The target was acetolactate synthase from Roseobacteraceae, possibly a single domain of it: MSFVAAFAFTASFAVHPVIEVPSGQPLELYEVLVDEVGAEAWVRFRFLAPDISRLGGTVSFADAEGDLAYLCAQVALPYLSEFALSADVVAVTLLDRPVEFGQSDPDATQFIDVFRVTSGSCIWEGL

The starting binder was a nanobody, numbered sequentially along its chain: QVQLQESGGGLVQPGGSLRLSCAASGLISSNHYTSWYRQAPGKERELVATTSGGGSTTQYADSVKGRFTISRDNAKNTVSLQMNSLKPEDTAVYYCNLKDFPNELLSEYWGQGTQVTVSS

This is the structural model for those sequences.
């Protein structure tokens, strides 16, 4: 009882909860970046998701599409509110391995989706 | 670089159908967005339809909902726009657009356009 309660106090406010996504795949928040693309503010949420790897992973983009939307709504929006960040667009990226933002890694698998943030909601519009 | 080639435009009577096709060549990430835009003379370019890299998520302009269908064939790197119940106000140059995210950075590509004319 005591350890579970202590973790709920410390882990529940954002930084390290286990992230459960619709596909059931394991993933963790790797990096959050604030960026500008054109005239718009982008906040990029980058997750490590080893099971999307094309070299042995079992999660395809079709399997993960719901995860990307879920992460926008359930991780990104609360993060923006907690840290008082404004974003026109949230980018959610799954990577099967650590990759420095903007660098090429031909062995890495990347799934990305972007959402317009409107009235506290993630809206997919295909940009 | 990515190159886009539209095809399937032409002259059609009101109520008719056309199928536009956009063939993509070059190095494209495994997931990217493909869209159709259109521009009528004297008007701004407007989004018509867009589809996600997997094809499971789509959006349509209100003016075309129920009449147009975007679809994707990833084996051929081709996106199509089936246009049914065409109206004179659908007359425009239709452009294929591709948004790719190589290394998470947005890259945007445009085709040269294909003319659609709906006239009796």

All structures and outcomes here were computed, not measured, with each effect judged by comparing predicted interfaces.

## Step 1: F101S

The binder's F101, in CDR3, lay against target W42, I112, V114 and L127, and its backbone hydrogen-bonded to target Q110. With F101S, the design was a far poorer predicted binder, so the starting sequence remained the incumbent. The variant could not be placed reliably on the target, probably because a small, polar serine could not cover this hydrophobic patch.

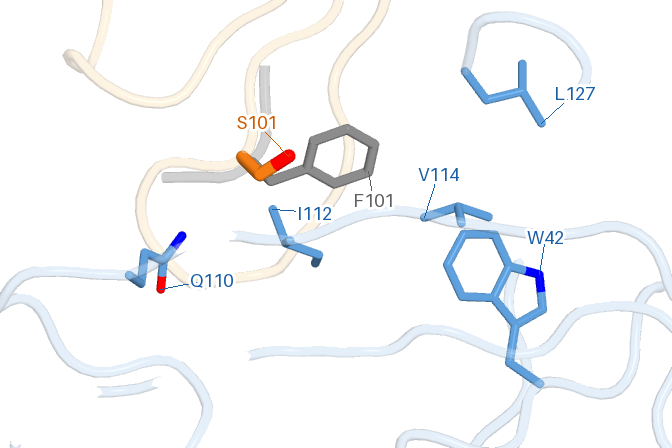
F101S, with the old side chain in gray, the new one in orange, and target W42, I112, V114 and L127 in blue. Only one of the repeated predictions is pictured each time, with dashes for its possible hydrogen bonds; the text goes by what most predictions agree on, which may be fewer bonds.

## Step 2: S56D+P102L

In the binder, S56 of CDR2 hydrogen-bonded to target E65, while P102 of CDR3 had no consistent partner. S56D+P102L came out ahead in the prediction and became the incumbent.

The new side chains did not explain the gain: D56 put a negative charge near target E65, and L102 made no lasting contact. Elsewhere, binder Y33 gained a hydrogen bond to target W124, and binder F101 lost its backbone bond to target Q110.

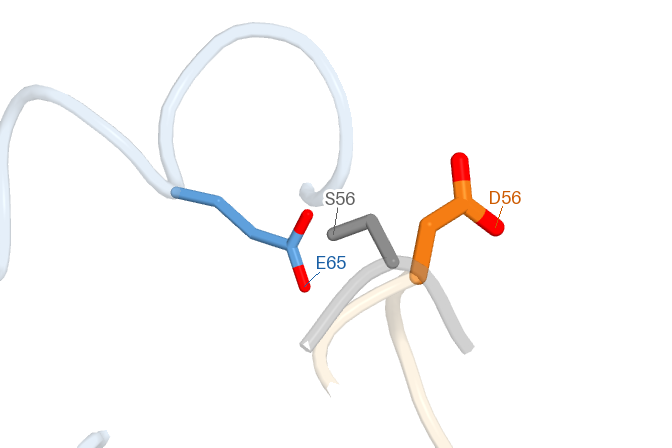
S56D beside target E65.

## Step 3: S35N+T51S

The binder's S35 (CDR1) and T51 (CDR2) only grazed target G126 and W124, respectively. S35N+T51S ranked far worse than the incumbent and was dropped.

Neither new residue engaged the target consistently, and binder N31 and Y33 lost hydrogen bonds to the backbones of target Q110 and V114. One or both mutated positions may have helped support CDR1 in its binding shape.

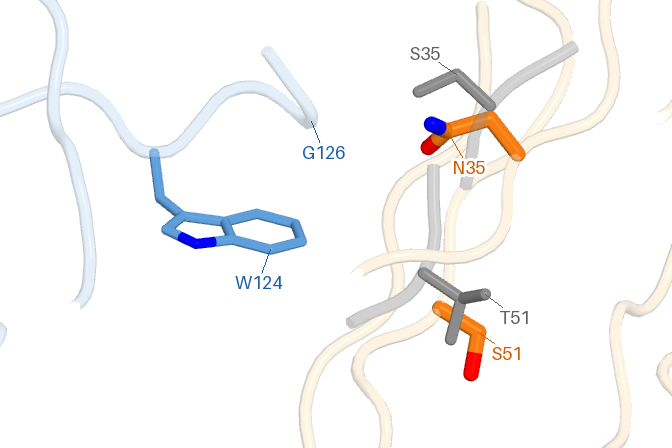
S35N+T51S with target W124 and G126.

## Step 4: F101V+N103E

Both mutations fell in CDR3, where F101 covered target W42, I112, V114 and L127, and N103 rested on the target's G102, Q103 and S104. The modelled interaction got weaker, and the incumbent stayed.

V101 reached only target L127, E103 had no stable contact, and binder E104 lost its salt bridge to target R46. Valine was plausibly too short for the patch, although its effect could not be separated from that of N103E.

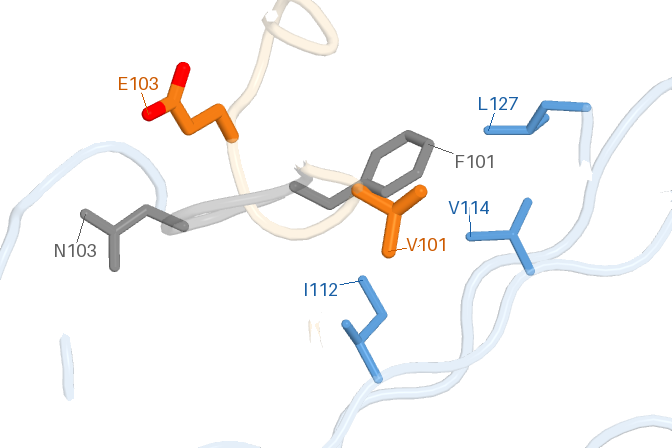
F101V+N103E near target I112, V114 and L127, with the old binder laid onto the new pose.

## Step 5: Y33N

The binder's Y33, in CDR1, hydrogen-bonded to target D113, W124 and the V114 backbone, and nestled against V114, W124 and G126. Y33N scored below the incumbent and was not kept.

N33 touched only target G126, and binder F101 lost contact with target L127. Asparagine can form hydrogen bonds, but it probably lacked the reach to meet tyrosine's partners.

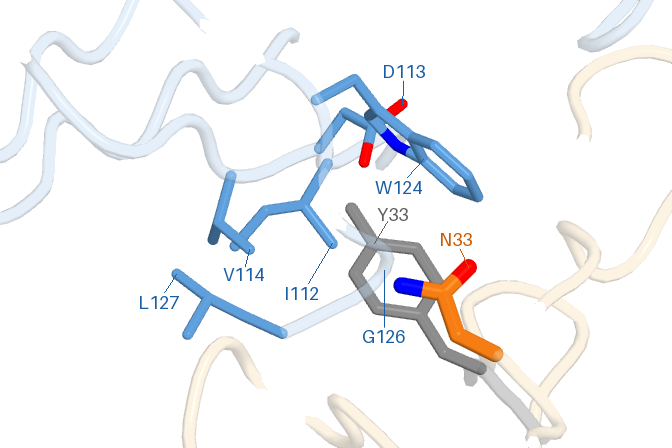
Y33N among target D113, V114, W124, G126 and L127.

## Step 6: S52Q

S52, in the binder's CDR2, made only glancing contact with target E65 and W124. S52Q was a better predicted binder and was carried forward.

Q52 lay against target F61 and hydrogen-bonded to target D113. The longer side chain apparently spanned a gap that serine could not, offering surface to the aromatic ring and an amide donor to the carboxylate. Because it came alone, this mutation could be credited with the gain.

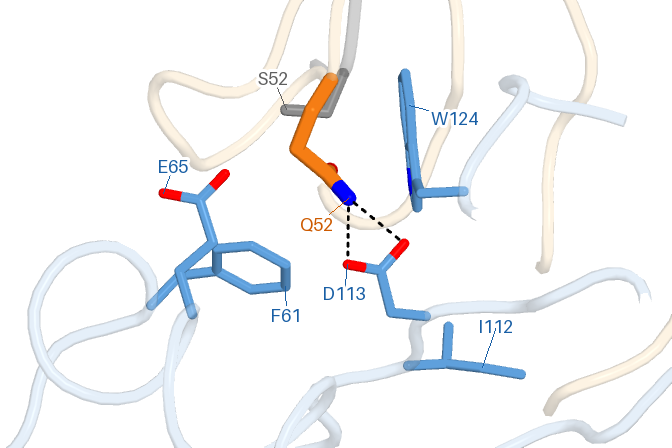
S52Q with target F61, E65, D113 and W124.

## Step 7: T50V+G54Q

Also in CDR2, T50 sat against target W124, and G54 just brushed target F61 and A62. T50V+G54Q scored above the incumbent and replaced it.

V50 contacted both W124 and G126 of the target, Q54 settled against target F61, and binder L106 picked up target L127. Valine trades threonine's hydroxyl for a methyl, which may have suited the tryptophan ring, while glutamine supplied a side chain where glycine had none. Either mutation, or both, could have been responsible.

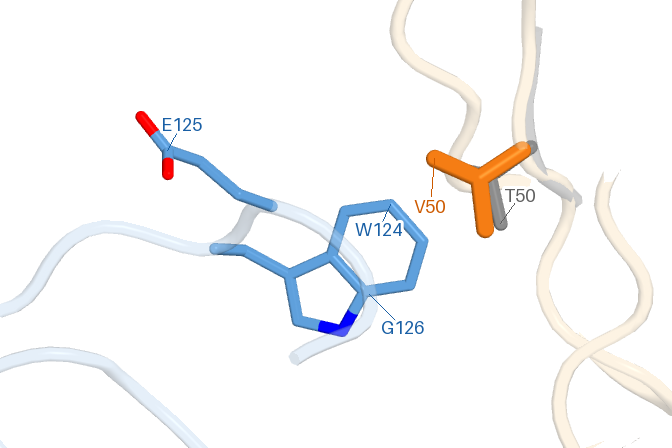
T50V beside target W124, E125 and G126.

## Step 8: Y33M+F101Y

Binder Y33 was hydrogen-bonded to target D113, W124 and the V114 backbone, and binder F101 now rested on target V114 and L127. Y33M+F101Y came out far behind in the prediction and was discarded.

M33 scarcely met target W124, and binder N31 lost its hold on target I112. Y101 still engaged the target, touching I112 and V114 and hydrogen-bonding to Q110 and the L127 backbone. That pattern pointed to methionine as the likelier cause, though neither mutation was tested alone.

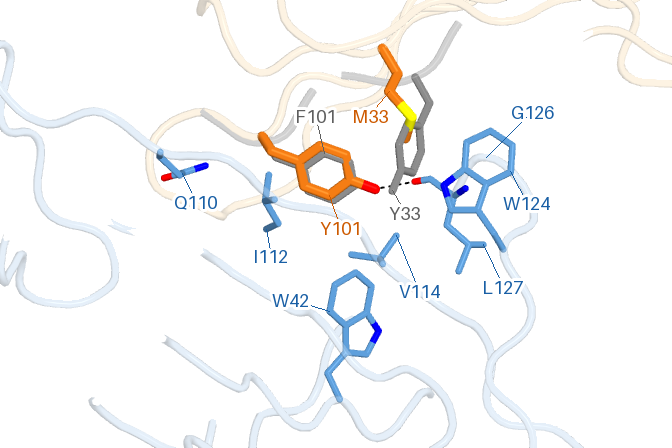
Y33M+F101Y with target Q110, I112, V114, W124 and L127.

## Step 9: N31F

The binder's N31, in CDR1, hydrogen-bonded to the backbones of target Q110 and I112 and lay against F111 and I112. With N31F, the modelled interaction got much weaker, leaving the incumbent in place.

F31 found no lasting contact, and the neighbouring binder H32 took up contacts with target F61 and I112. An exposed strand backbone offers polar groups that an amide can pair with, and a bulky phenyl ring probably could neither satisfy them nor fit there.

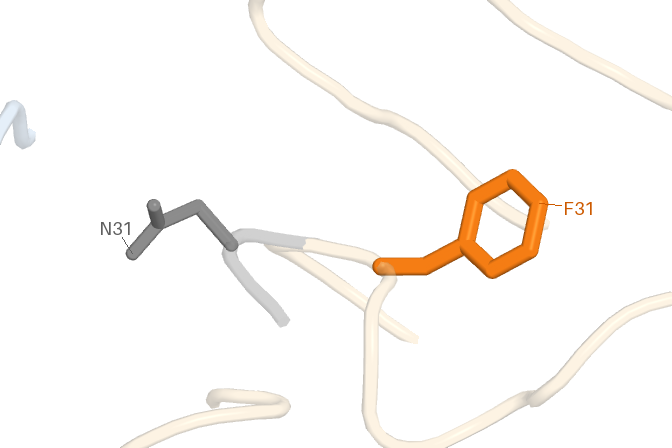
N31F, with the old binder laid onto the new pose and no target residue close enough to draw.

## Step 10: Y33F

Y33F removed only the hydroxyl from the CDR1 tyrosine that hydrogen-bonded to target D113, W124 and the V114 backbone. The variant ranked worse than the incumbent and was set aside.

F33 still fitted against target D113, V114, W124 and G126, but the hydrogen bonds were gone, and binder F101 and L106 lost target L127. Together with Y33N, this suggested that the site favored a polar group held at the far end of a ring.

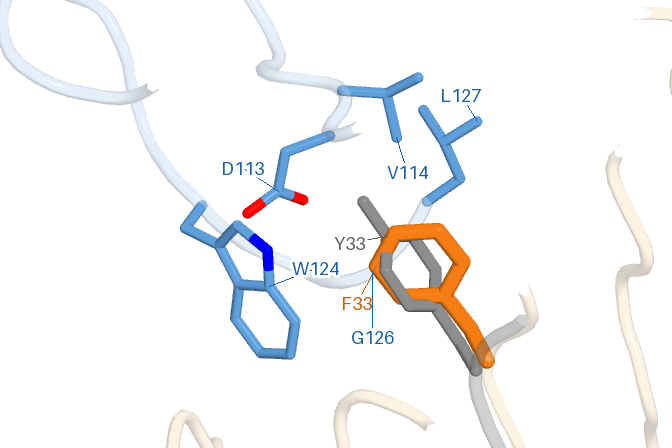
Y33F among target D113, V114, W124, G126 and L127.

## Step 11: F101T+L105S

In CDR3, binder F101 contacted target V114 and L127, while binder L105 leaned on the target's own F101 and G102. F101T+L105S was a far poorer predicted binder and was not retained.

No dependable binding arrangement emerged. Both mutations replaced hydrophobic side chains with small polar ones, presumably removing much of the loop's nonpolar contact. This echoed F101S, but left the separate importance of L105 unknown.

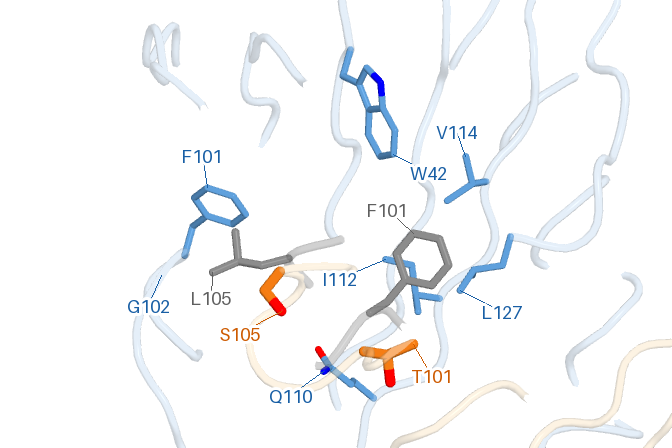
F101T+L105S with the target's F101, G102, V114 and L127.

## Step 12: Y33D+K99E

This step changed binder Y33, the hydrogen-bond partner of target D113, V114 and W124, and binder K99, which touched target L127 from CDR3. Y33D+K99E scored far below the incumbent, which was kept.

D33 placed a negative charge close to target D113, and E99 had no persistent contact. Repulsion probably compounded the loss of the tyrosine, although the charge reversal at position 99 may also have contributed.

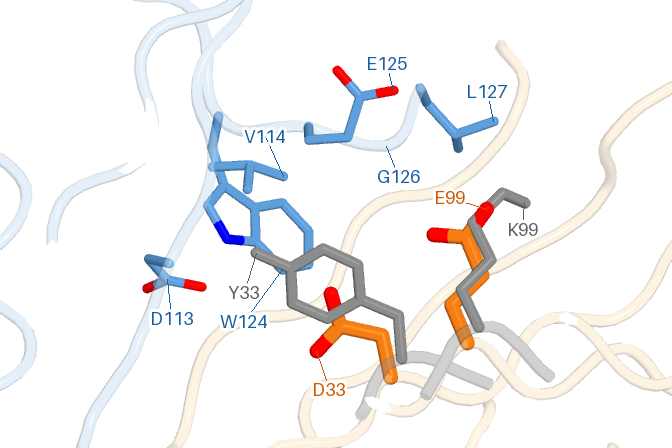
Y33D+K99E near target D113, W124, E125 and L127.

## Step 13: D56S+E104L

Binder D56 hydrogen-bonded through its backbone to target E65, despite their like charges. Binder E104, in CDR3, formed a salt bridge with target R46, hydrogen-bonded to T93 and, through its backbone, to R44, and lay against target F101, Q110 and I112. D56S+E104L ranked far worse and was dropped.

The prediction gave no trustworthy placement for this variant. Serine at position 56 had been compatible with a defined complex in the starting design, so the likelier cause was leucine's inability to pair with target R46 and T93.

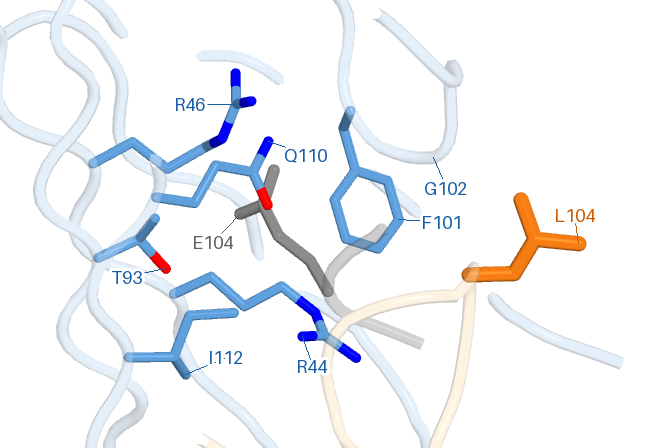
E104L near target R44, R46, T93 and Q110, with the variant laid onto the earlier design's pose.

## Step 14: L106P

The binder's L106, in CDR3, touched target W42 and L127. L106P came out behind in the prediction, and leucine was retained.

P106 kept target W42 and reached V37 but gave up L127, while binder E104 gained a hydrogen bond to target Q110. The new contacts evidently did not compensate, perhaps because L127 mattered more or because proline constrained the loop.

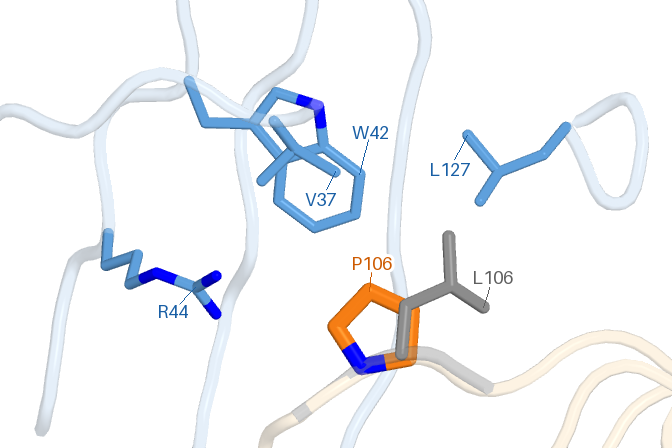
L106P with target V37, W42, R44 and L127.

## Step 15: Y33E+D56E

Binder Y33 held its hydrogen bonds to target D113, V114 and W124, and binder D56 sat beside target E65. With Y33E+D56E, the modelled interaction got far weaker, and neither mutation was kept.

E56 preserved the backbone bond to target E65 without the close approach of like charges. E33 still touched target W124, but lost the hydrogen bonds and brought its carboxylate near target D113. As in step 12, an acid at position 33 was the main suspect.

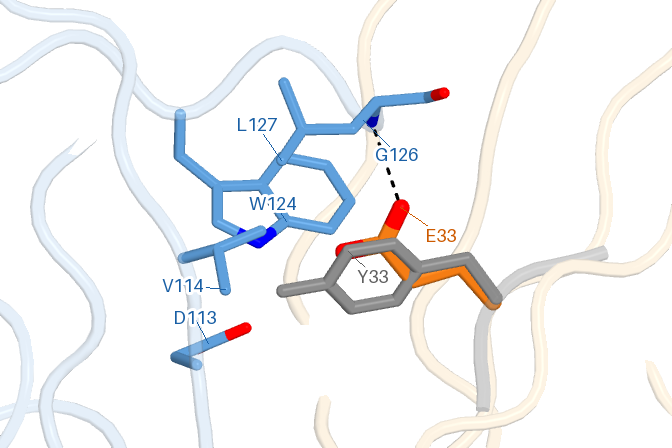
Y33E among target D113, V114, W124, G126 and L127.

## What the predictions favor

The best design was the incumbent from step 7, carrying T50V+S52Q+G54Q+S56D+P102L. It was a far better predicted binder than the start, and its interface was modelled with confidence.

Its sequence was: QVQLQESGGGLVQPGGSLRLSCAASGLISSNHYTSWYRQAPGKERELVAVTQGQGDTTQYADSVKGRFTISRDNAKNTVSLQMNSLKPEDTAVYYCNLKDFLNELLSEYWGQGTQVTVSS

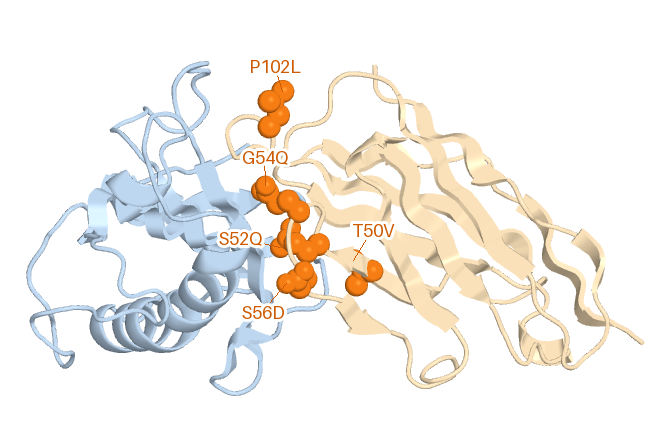
The whole final complex, with the target in pale blue, the binder in pale orange and the side chains that differ from the start as orange spheres.

In the binder's CDR1, the predictions favor asparagine at 31, pairing with the backbone of target Q110 and I112, and tyrosine at 33, bonding to target D113, V114 and W124. In CDR3, they favor a large hydrophobic ring at 101 for target V114 and L127, glutamate at 104 for target R46 and T93, and leucine at 106 for target W42 and L127.

CDR2 offered room to improve. Glutamine at 52, reaching target F61 and D113, has the clearest support. Valine at 50 and glutamine at 54 are supported only as a pair, as are aspartate at 56 and the CDR3 leucine at 102.

The predictions argue against small side chains at binder position 101, a phenyl ring at 31, proline at 106, and replacing Y33, particularly with an acid facing target D113. They also counsel care at binder positions 35 and 51, where a paired change was costly despite little direct contact with the target.